A minibinder against a DUF4625 domain-containing protein

The target was a DUF4625 domain-containing protein from Hymenobacter, possibly a single domain of it: MKRRILLSMGLSGLLSVSCQKEEESKEVFLRVKNTSSYQFDSVYVATPGGTHHYGSLRAGQNSAYSAFTEAYSYAYVRVVVNGQRLVWQPIDYVDPTPLQSGNYTYEVNVTDLATSQLSISLAKP

The starting design was a 64-residue minibinder: DKKKMKKIIIEQLKKLYRYLQQKLQRVQQNGDGGEDADELIEMYDSMQEMIFILIFKLQREIAQ

This is the structural model for those sequences.
Amino acid sequence: MKRRILLSMGLSGLLSVSCQKEEESKEVFLRVKNTSSYQFDSVYVATPGGTHHYGSLRAGQNSAYSAFTEAYSYAYVRVVVNGQRLVWQPIDYVDPTPLQSGNYTYEVNVTDLATSQLSISLAKP
Amino acid sequence: DKKKMKKIIIEQLKKLYRYLQQKLQRVQQNGDGGEDADELIEMYDSMQEMIFILIFKLQREIAQ
Repeated sequence: MKRRILLSMGLSGLLSVSCQKEEESKEVFLRVKNTSSYQFDSVYVATPGGTHHYGSLRAGQNSAYSAFTEAYSYAYVRVVVNGQRLVWQPIDYVDPTPLQSGNYTYEVNVTDLATSQLSISLAKP
Repeated sequence: DKKKMKKIIIEQLKKLYRYLQQKLQRVQQNGDGGEDADELIEMYDSMQEMIFILIFKLQREIAQ
């Protein structure tokens, strides 16, 4: 009994928590901010720790957070604007340092719609 | 050694990724694929995503 184990005697912040196995661990909560002037009709993110469809996202808005077991300063990101798919995937540069647990925002902009160019930066809230 | 092998594999995967990008661009820009264009786009997108993730995992293993 985690808190129940503490029930065996003493709680005092000394012991493990909850039965839901929240190891506090490594979860990284990601959201997307649409920093462009365009409506994103669909937003999709994939990392080695999971994938999430954030749905539509108005210009200037933040999505809700979603949990990933593993994430980095970069990801596979795909958005749809007026039926056009734009994908950001930096295969030539990779920082292999995983993000520490916490909340992060991928700030996604459309730098050139005609050539399907996105730019993305990582921000903490 | 194994790190050298992984680097070679990564470079081959990057070449494949770029090849798929060329195929995807042809379908999107020129209408290649005809009535199957949407399915081809989804297939190429899915293959590129898997390749991106695999390259990522290999690079992480090399750095570790």

The site comprised target strands and loops, with aromatic residues and prolines bordered by charged side chains. On the binder's first helix, Lys14, Tyr17 and Arg18 met the target loop bearing Gln89, Ile91 and Asp92. On its second helix, Glu49, Phe52, Ile53 and Phe56 covered a largely hydrophobic target surface including Tyr44, Pro48, Tyr72, Tyr74 and Tyr76. Salt bridges flanked this stretch: binder Glu42 and Asp45 paired with target Arg85, and binder Arg60 with target Glu70.

Every structure and binding outcome here was computed rather than measured. Each trial was made from, and compared with, the best design so far, called the incumbent.

Trial 1. With lysine 7 changed to arginine, the binder was predicted to bind about as strongly as before. Neither side chain at this first-helix position kept a lasting contact with the target, so exchanging one positive residue for another had little to act on. The starting design remained the incumbent.

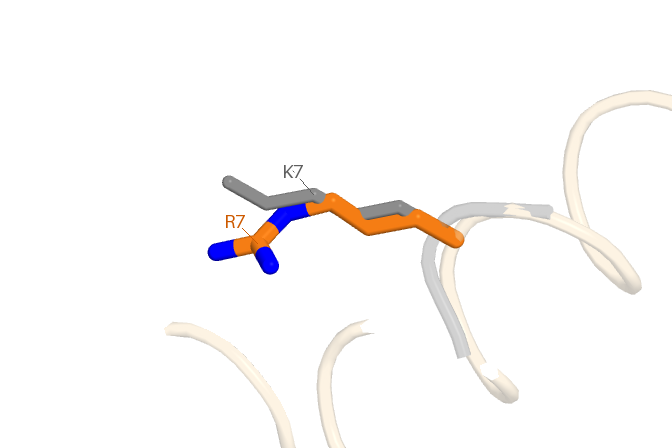
Binder lysine 7 (gray) to arginine (orange), with no target residue (blue in the close-ups) near enough to draw. Here and below, any dashes link polar atoms that lie close in one sampled model; some don't hold up in repeat predictions, and the text doesn't count them.

Trial 2. Relative to the incumbent, arginine 18 to histidine with phenylalanine 52 to serine was predicted to bind worse. Binder Arg18 had paired with target Asp92, while binder Phe52 had nestled among target Tyr74, Ala75, Tyr76, Gln89, Pro90 and Ile91. The variant could not be placed reliably on the target. A small, polar serine seemed a poor replacement for that ring, although this trial alone could not apportion the loss. Both substitutions were discarded.

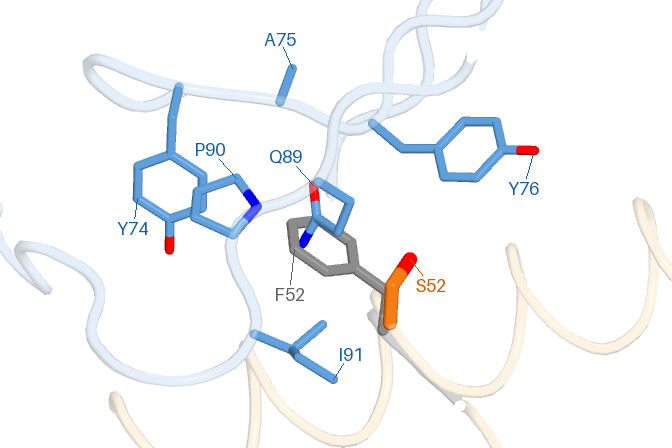
Binder phenylalanine 52 to serine, with target Tyr74, Ala75, Tyr76, Gln89, Pro90 and Ile91.

Trial 3. Following lysine 7 to glutamate, predicted affinity was roughly maintained. The position still had no stable target partner, which probably explained its tolerance of a reversed charge. Elsewhere, binder Phe56 lost touch with target Val94 at no evident cost. The incumbent stayed.

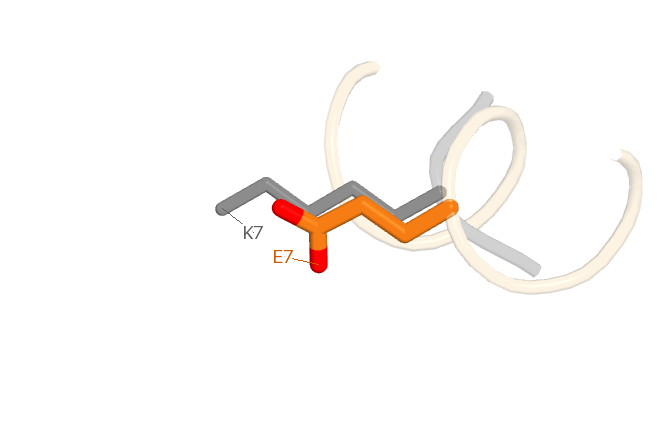
Binder lysine 7 to glutamate, with no target residue close enough to show.

Trial 4. Applied together, lysine 14 to arginine and alanine 63 to histidine were about neutral for predicted binding. Binder Arg14 lay against target Ile91, as the lysine had, and added a hydrogen bond to its backbone and a salt bridge to target Asp92. Near the end of the binder's second helix, His63 took over alanine's contact with target Pro96. Exposed polar bonds compete with water, which may explain why the additions brought no clear gain. Neither substitution was kept.

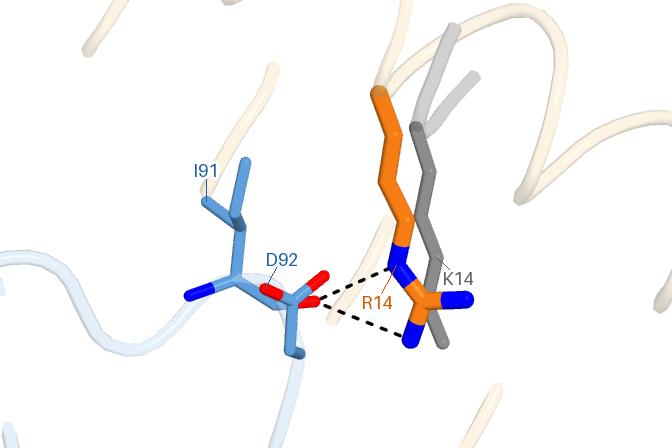
Binder lysine 14 to arginine, beside target Ile91 and Asp92.

Trial 5. Glutamate 42 to aspartate appeared inconsequential for modelled binding. The shorter acid still formed a salt bridge with target Arg85, so the local chemistry was largely preserved. A backbone hydrogen bond also appeared between binder Asp45 and target Tyr76, but the incumbent was retained.

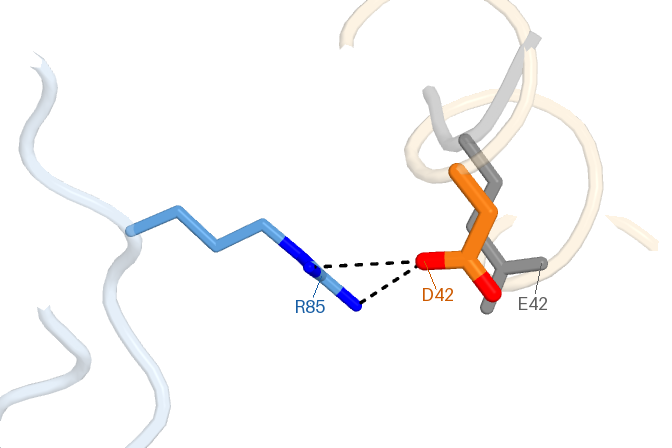
Binder glutamate 42 to aspartate, with target Arg85.

Trial 6. With glutamate 42 changed to serine, the binder was expected to hold the target about as well. The short, neutral serine gave up the salt bridge to target Arg85 and found no replacement. That bridge therefore seemed dispensable, perhaps because binder Asp45 engaged the same arginine. The substitution was not adopted.

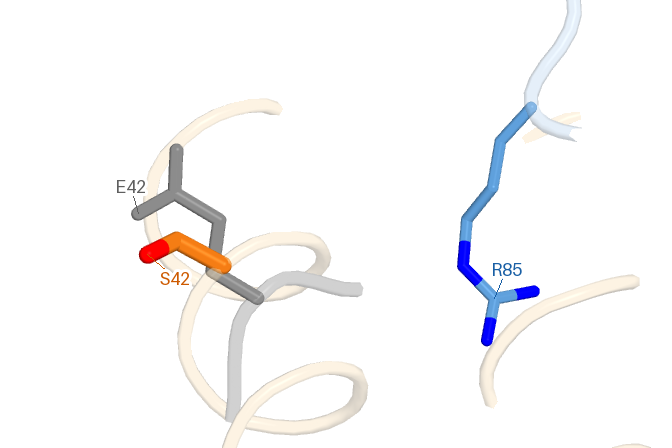
Binder glutamate 42 to serine, with target Arg85.

Trial 7. Compared with the incumbent, isoleucine 41 to valine was predicted to bind about the same. On the binder's second helix, Ile41 had rested against target Arg85, which the smaller valine only grazed. Binder Phe56 also slipped off target Val94. Neither contact seemed to contribute much, and the incumbent stood.

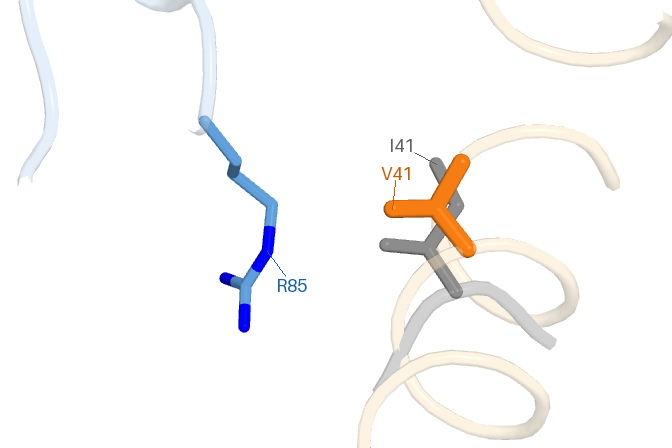
Binder isoleucine 41 to valine, near target Arg85.

Trial 8. After arginine 18 to histidine, computed affinity was essentially maintained. The binder traded a salt bridge with target Asp92 for packing against target Ile91, and binder Phe56 again left target Val94. Because this substitution was tolerated alone, the loss in trial 2 pointed mainly to the removal of binder Phe52. The starting design remained the incumbent.

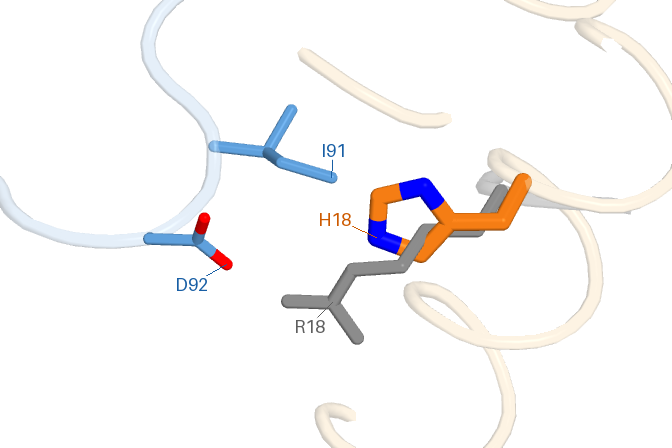
Binder arginine 18 to histidine, with target Ile91 and Asp92.

Trial 9. Applied to the incumbent, lysine 14 to tyrosine and tyrosine 17 to phenylalanine were predicted to favor binding. Both original residues had leaned on target Ile91. Binder Tyr14 instead met target Pro90 and hydrogen-bonded to the backbone of target Asp92. Binder Phe17, lacking a hydroxyl, lost the hydrogen bond to target Gln89 but lay against both that residue and Pro90. Elsewhere, binder Gln28 reached target Arg85, binder Asp45 gained a backbone hydrogen bond with target Tyr76, and binder Phe52 exchanged target Gln89 for Trp88. Aromatic rings pack well against proline, which may have supported this new seating, though neither substitution was tested alone. Both entered the new incumbent.

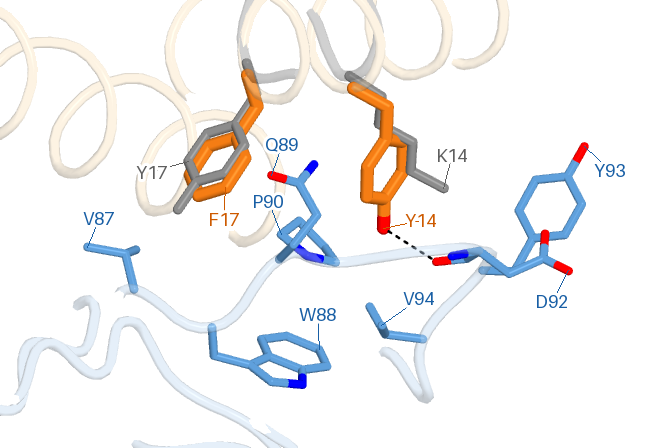
Binder lysine 14 to tyrosine and tyrosine 17 to phenylalanine, with the old binder overlaid on the new pose beside target residues including Gln89, Pro90, Asp92 and Tyr93.

Trial 10. Isoleucine 41 to proline appeared beneficial to predicted binding. Proline only brushed target Arg85, where isoleucine had packed, so the local contact did not explain the gain. Farther away, binder Tyr14 and Gln21 gained hydrogen bonds to the backbones of target Val94 and Val87, respectively, and binder Gln28 met target Gln84. Proline restricts the backbone and may have adjusted how the helices sat together. The substitution was carried forward.

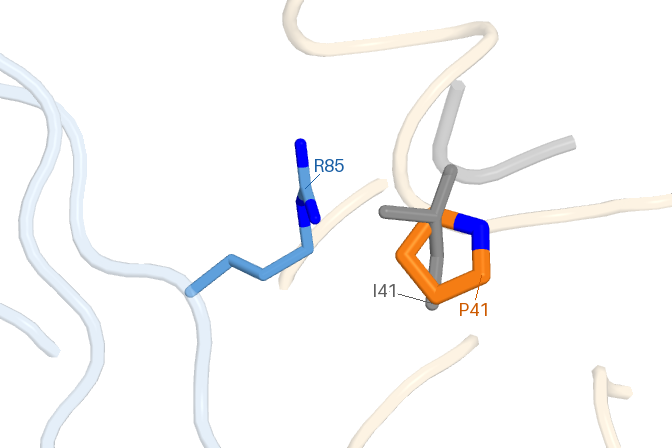
Binder isoleucine 41 to proline, near target Arg85.

Trial 11. With phenylalanine 56 changed to valine, the binder was predicted to bind more strongly. Valine retained the contacts with target Pro48, Tyr72 and Tyr74 but no longer reached target Val94. Binder Phe52, a turn away, shifted from target Val94 to Tyr74. A compact hydrophobic side chain may have let the helix settle more comfortably against these rings. This design became the incumbent.

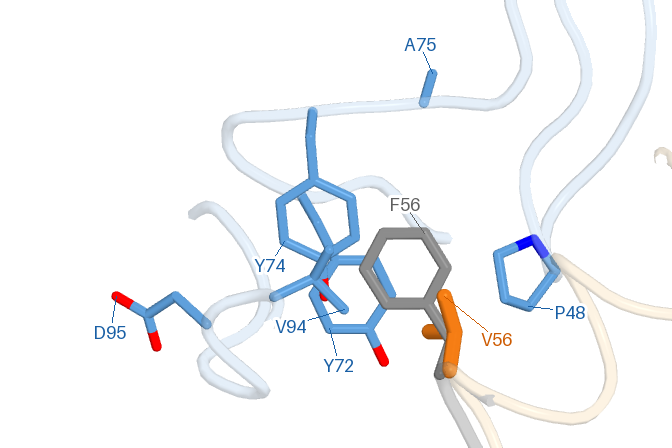
Binder phenylalanine 56 to valine, among target residues including Pro48, Tyr72, Tyr74 and Val94.

Trial 12. Relative to the incumbent, tyrosine 14 to lysine was predicted to bind far worse. The tyrosine had lain against target Pro90, Asp92 and Tyr93 and hydrogen-bonded to the backbone of target Val94, whereas lysine touched only target Ile91. Binder Phe17 left target Val87 and Pro90 for Ile91, and binder Gln21 lost its bond to the target Val87 backbone. New packing by binder Ile55 and Lys57 did not compensate. Tyr14 thus seemed to hold the binder's first helix in place along the loop, and it was retained.

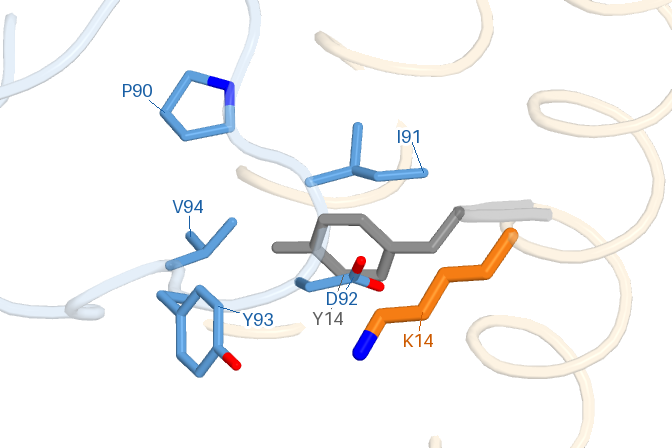
Binder tyrosine 14 to lysine, with target Pro90, Ile91, Asp92, Tyr93 and Val94.

Trial 13. Following glutamine 21 to tyrosine and glutamine 59 to leucine, predicted affinity decreased sharply. Binder Tyr21 still touched target Gln89, but replaced glutamine's hydrogen bond to the target Val87 backbone with packing and a backbone bond at target Ser116. Binder Gln59 had rested on target Tyr93 and bonded to the target Val94 backbone; leucine, whose side chain cannot hydrogen-bond, merely skimmed target Val94 and Pro96. Binder Phe17 also lost target Val87, and binder Arg60 lost its bonds to target Glu70 and Tyr72. The missing polar links plausibly mattered, but neither substitution could be singled out. Both were dropped.

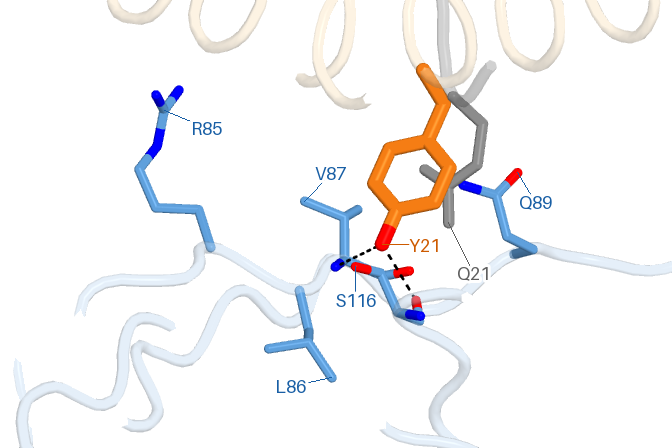
Binder glutamine 21 to tyrosine, with target residues including Val87, Gln89 and Ser116.

Trial 14. Introduced into the incumbent, glutamine 12 to glutamate was about neutral for computed binding. This first-helix position made no persistent target contact before or after, so the added charge apparently had little influence. The incumbent was unchanged.

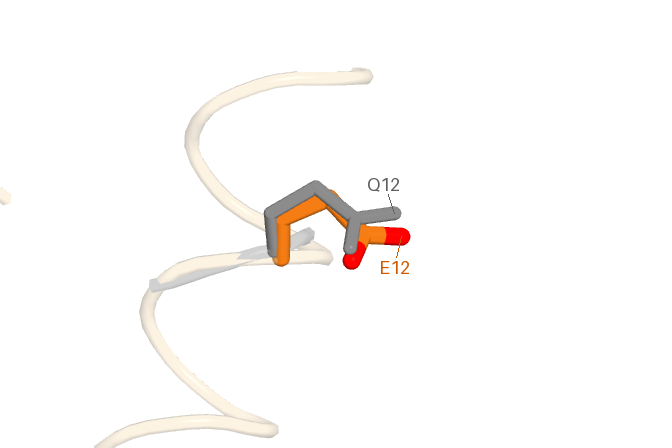
Binder glutamine 12 to glutamate, with no target residue near enough to appear.

Trial 15. Tyrosine 14 to lysine with glutamine 22 to asparagine appeared highly detrimental to predicted binding. Binder position 22, on the first helix, had no regular target partner in either form. Binder Lys14 touched target Ile91 and hydrogen-bonded to the backbones of target Ile91 and Asp92, but tyrosine's broad packing and its bond to target Val94 were gone. Binder Phe17 and Gln21 lost the same contacts as in trial 12, suggesting that removal of the ring was again responsible. Neither substitution was kept.

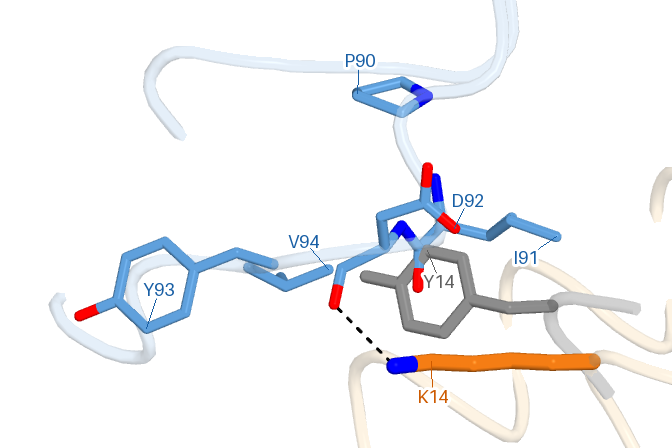
Binder tyrosine 14 to lysine, along the target stretch from Pro90 to Val94.

Trial 16. With glutamate 42 changed to leucine, the binder was expected to bind less strongly. In this incumbent the glutamate only grazed target Arg85, and leucine made no lasting contact, while binder Pro41 now leaned on that arginine. Binder Arg60 gained contact with target Pro98 but lost its salt bridge to target Glu70. Since serine had been tolerated in the starting design, lost charge at position 42 was an incomplete explanation, and the local contacts left the cause unclear. The incumbent stayed.

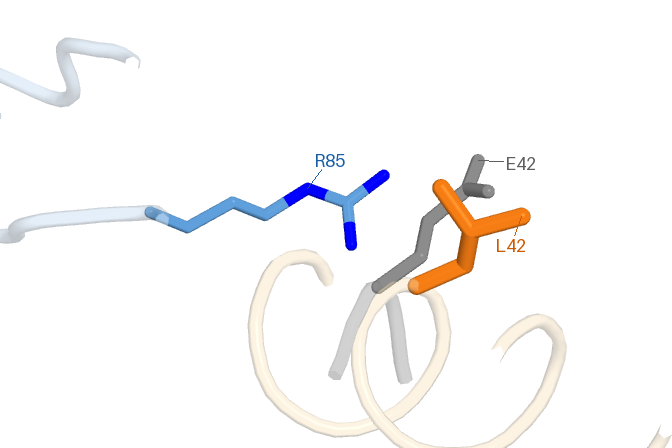
Binder glutamate 42 to leucine, near target Arg85.

Trial 17. Against the incumbent, aspartate 45 to histidine was predicted to bind worse. Binder Asp45 had formed salt bridges with target Arg78 and Arg85, plus a backbone hydrogen bond with target Tyr76. Histidine touched both arginines but made none of those bonds. A mostly neutral ring probably suited this positive patch less well, even though binder Glu42 picked up a bridge to target Arg85. Aspartate was retained.

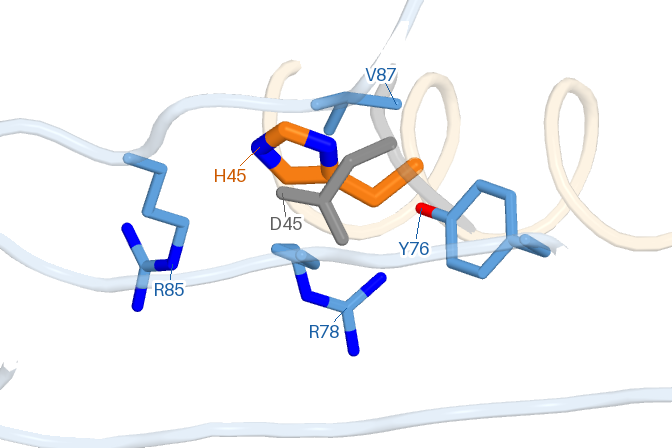
Binder aspartate 45 to histidine, with target Tyr76, Arg78, Arg85 and Val87.

Trial 18. After arginine 60 to glutamate, modelled affinity fell steeply. A hydrogen bond to target Tyr72 survived, but the salt bridge with target Glu70 gave way to neighboring negative charges, which likely repelled each other. Binder Lys57 paired with target Glu70 without rescuing the design. Binder Gln25, Gln28 and Gln59 also lost links to target Thr115, Gln84 and Val94, respectively. The substitution was rejected.

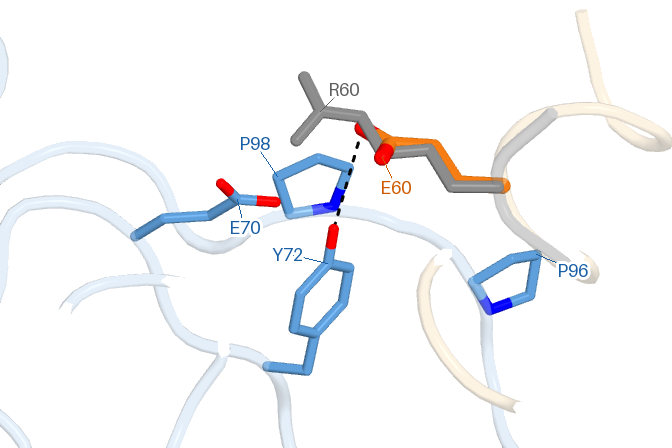
Binder arginine 60 to glutamate, with target Glu70, Tyr72, Pro96 and Pro98.

Trial 19. Applied to the incumbent, arginine 60 to lysine was roughly neutral for predicted binding. Lysine preserved the salt bridge with target Glu70 but not the hydrogen bond to target Tyr72, and binder Gln25 lost contact with target Thr115. Read alongside trial 18, this suggested that positive charge mattered more here than the hydrogen bond. The incumbent kept its arginine.

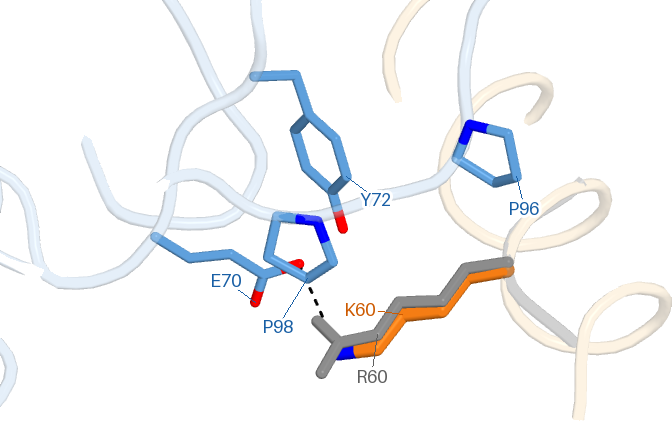
Binder arginine 60 to lysine, with target Glu70, Tyr72, Pro96 and Pro98.

The best design emerged from trial 11 and was predicted to bind far better than the start, with a confidently modelled interface. It carried lysine 14 to tyrosine, tyrosine 17 to phenylalanine, isoleucine 41 to proline and phenylalanine 56 to valine.

Its sequence was: DKKKMKKIIIEQLYKLFRYLQQKLQRVQQNGDGGEDADELPEMYDSMQEMIFILIVKLQREIAQ

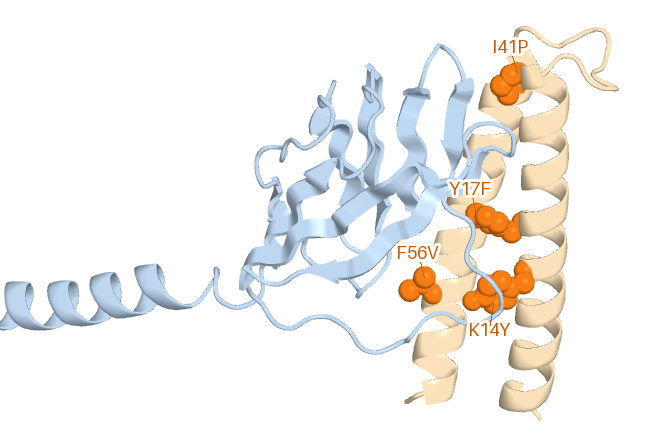
The final complex, with the target pale blue, the binder pale orange and side chains differing from the start as orange spheres.

Overall, the predictions favored aromatic packing supported by backbone hydrogen bonds and complementary charges. On the binder's first helix, the clearest preference was tyrosine at 14, against target Pro90 and Tyr93. Binder Phe17 accompanied it, and binder Gln21 and Gln59 bonded to the target backbone, though their individual contributions were not isolated. On the second helix, the predictions favored proline at 41, a large aromatic at 52 and a compact hydrophobic residue at 56. They also favored an acid at binder position 45, facing target Arg78 and Arg85, and arginine or lysine at 60, facing target Glu70. Binder Glu49 and Ile53 lay in the interface but were never varied, while positions 7 and 12 tolerated charge changes away from it.

The binder changes that the predictions argued against were lysine in place of Tyr14, leucine at 42, histidine at 45, a negative charge at 60, the pairing of Tyr21 with Leu59 and, by inference, a small polar residue at 52.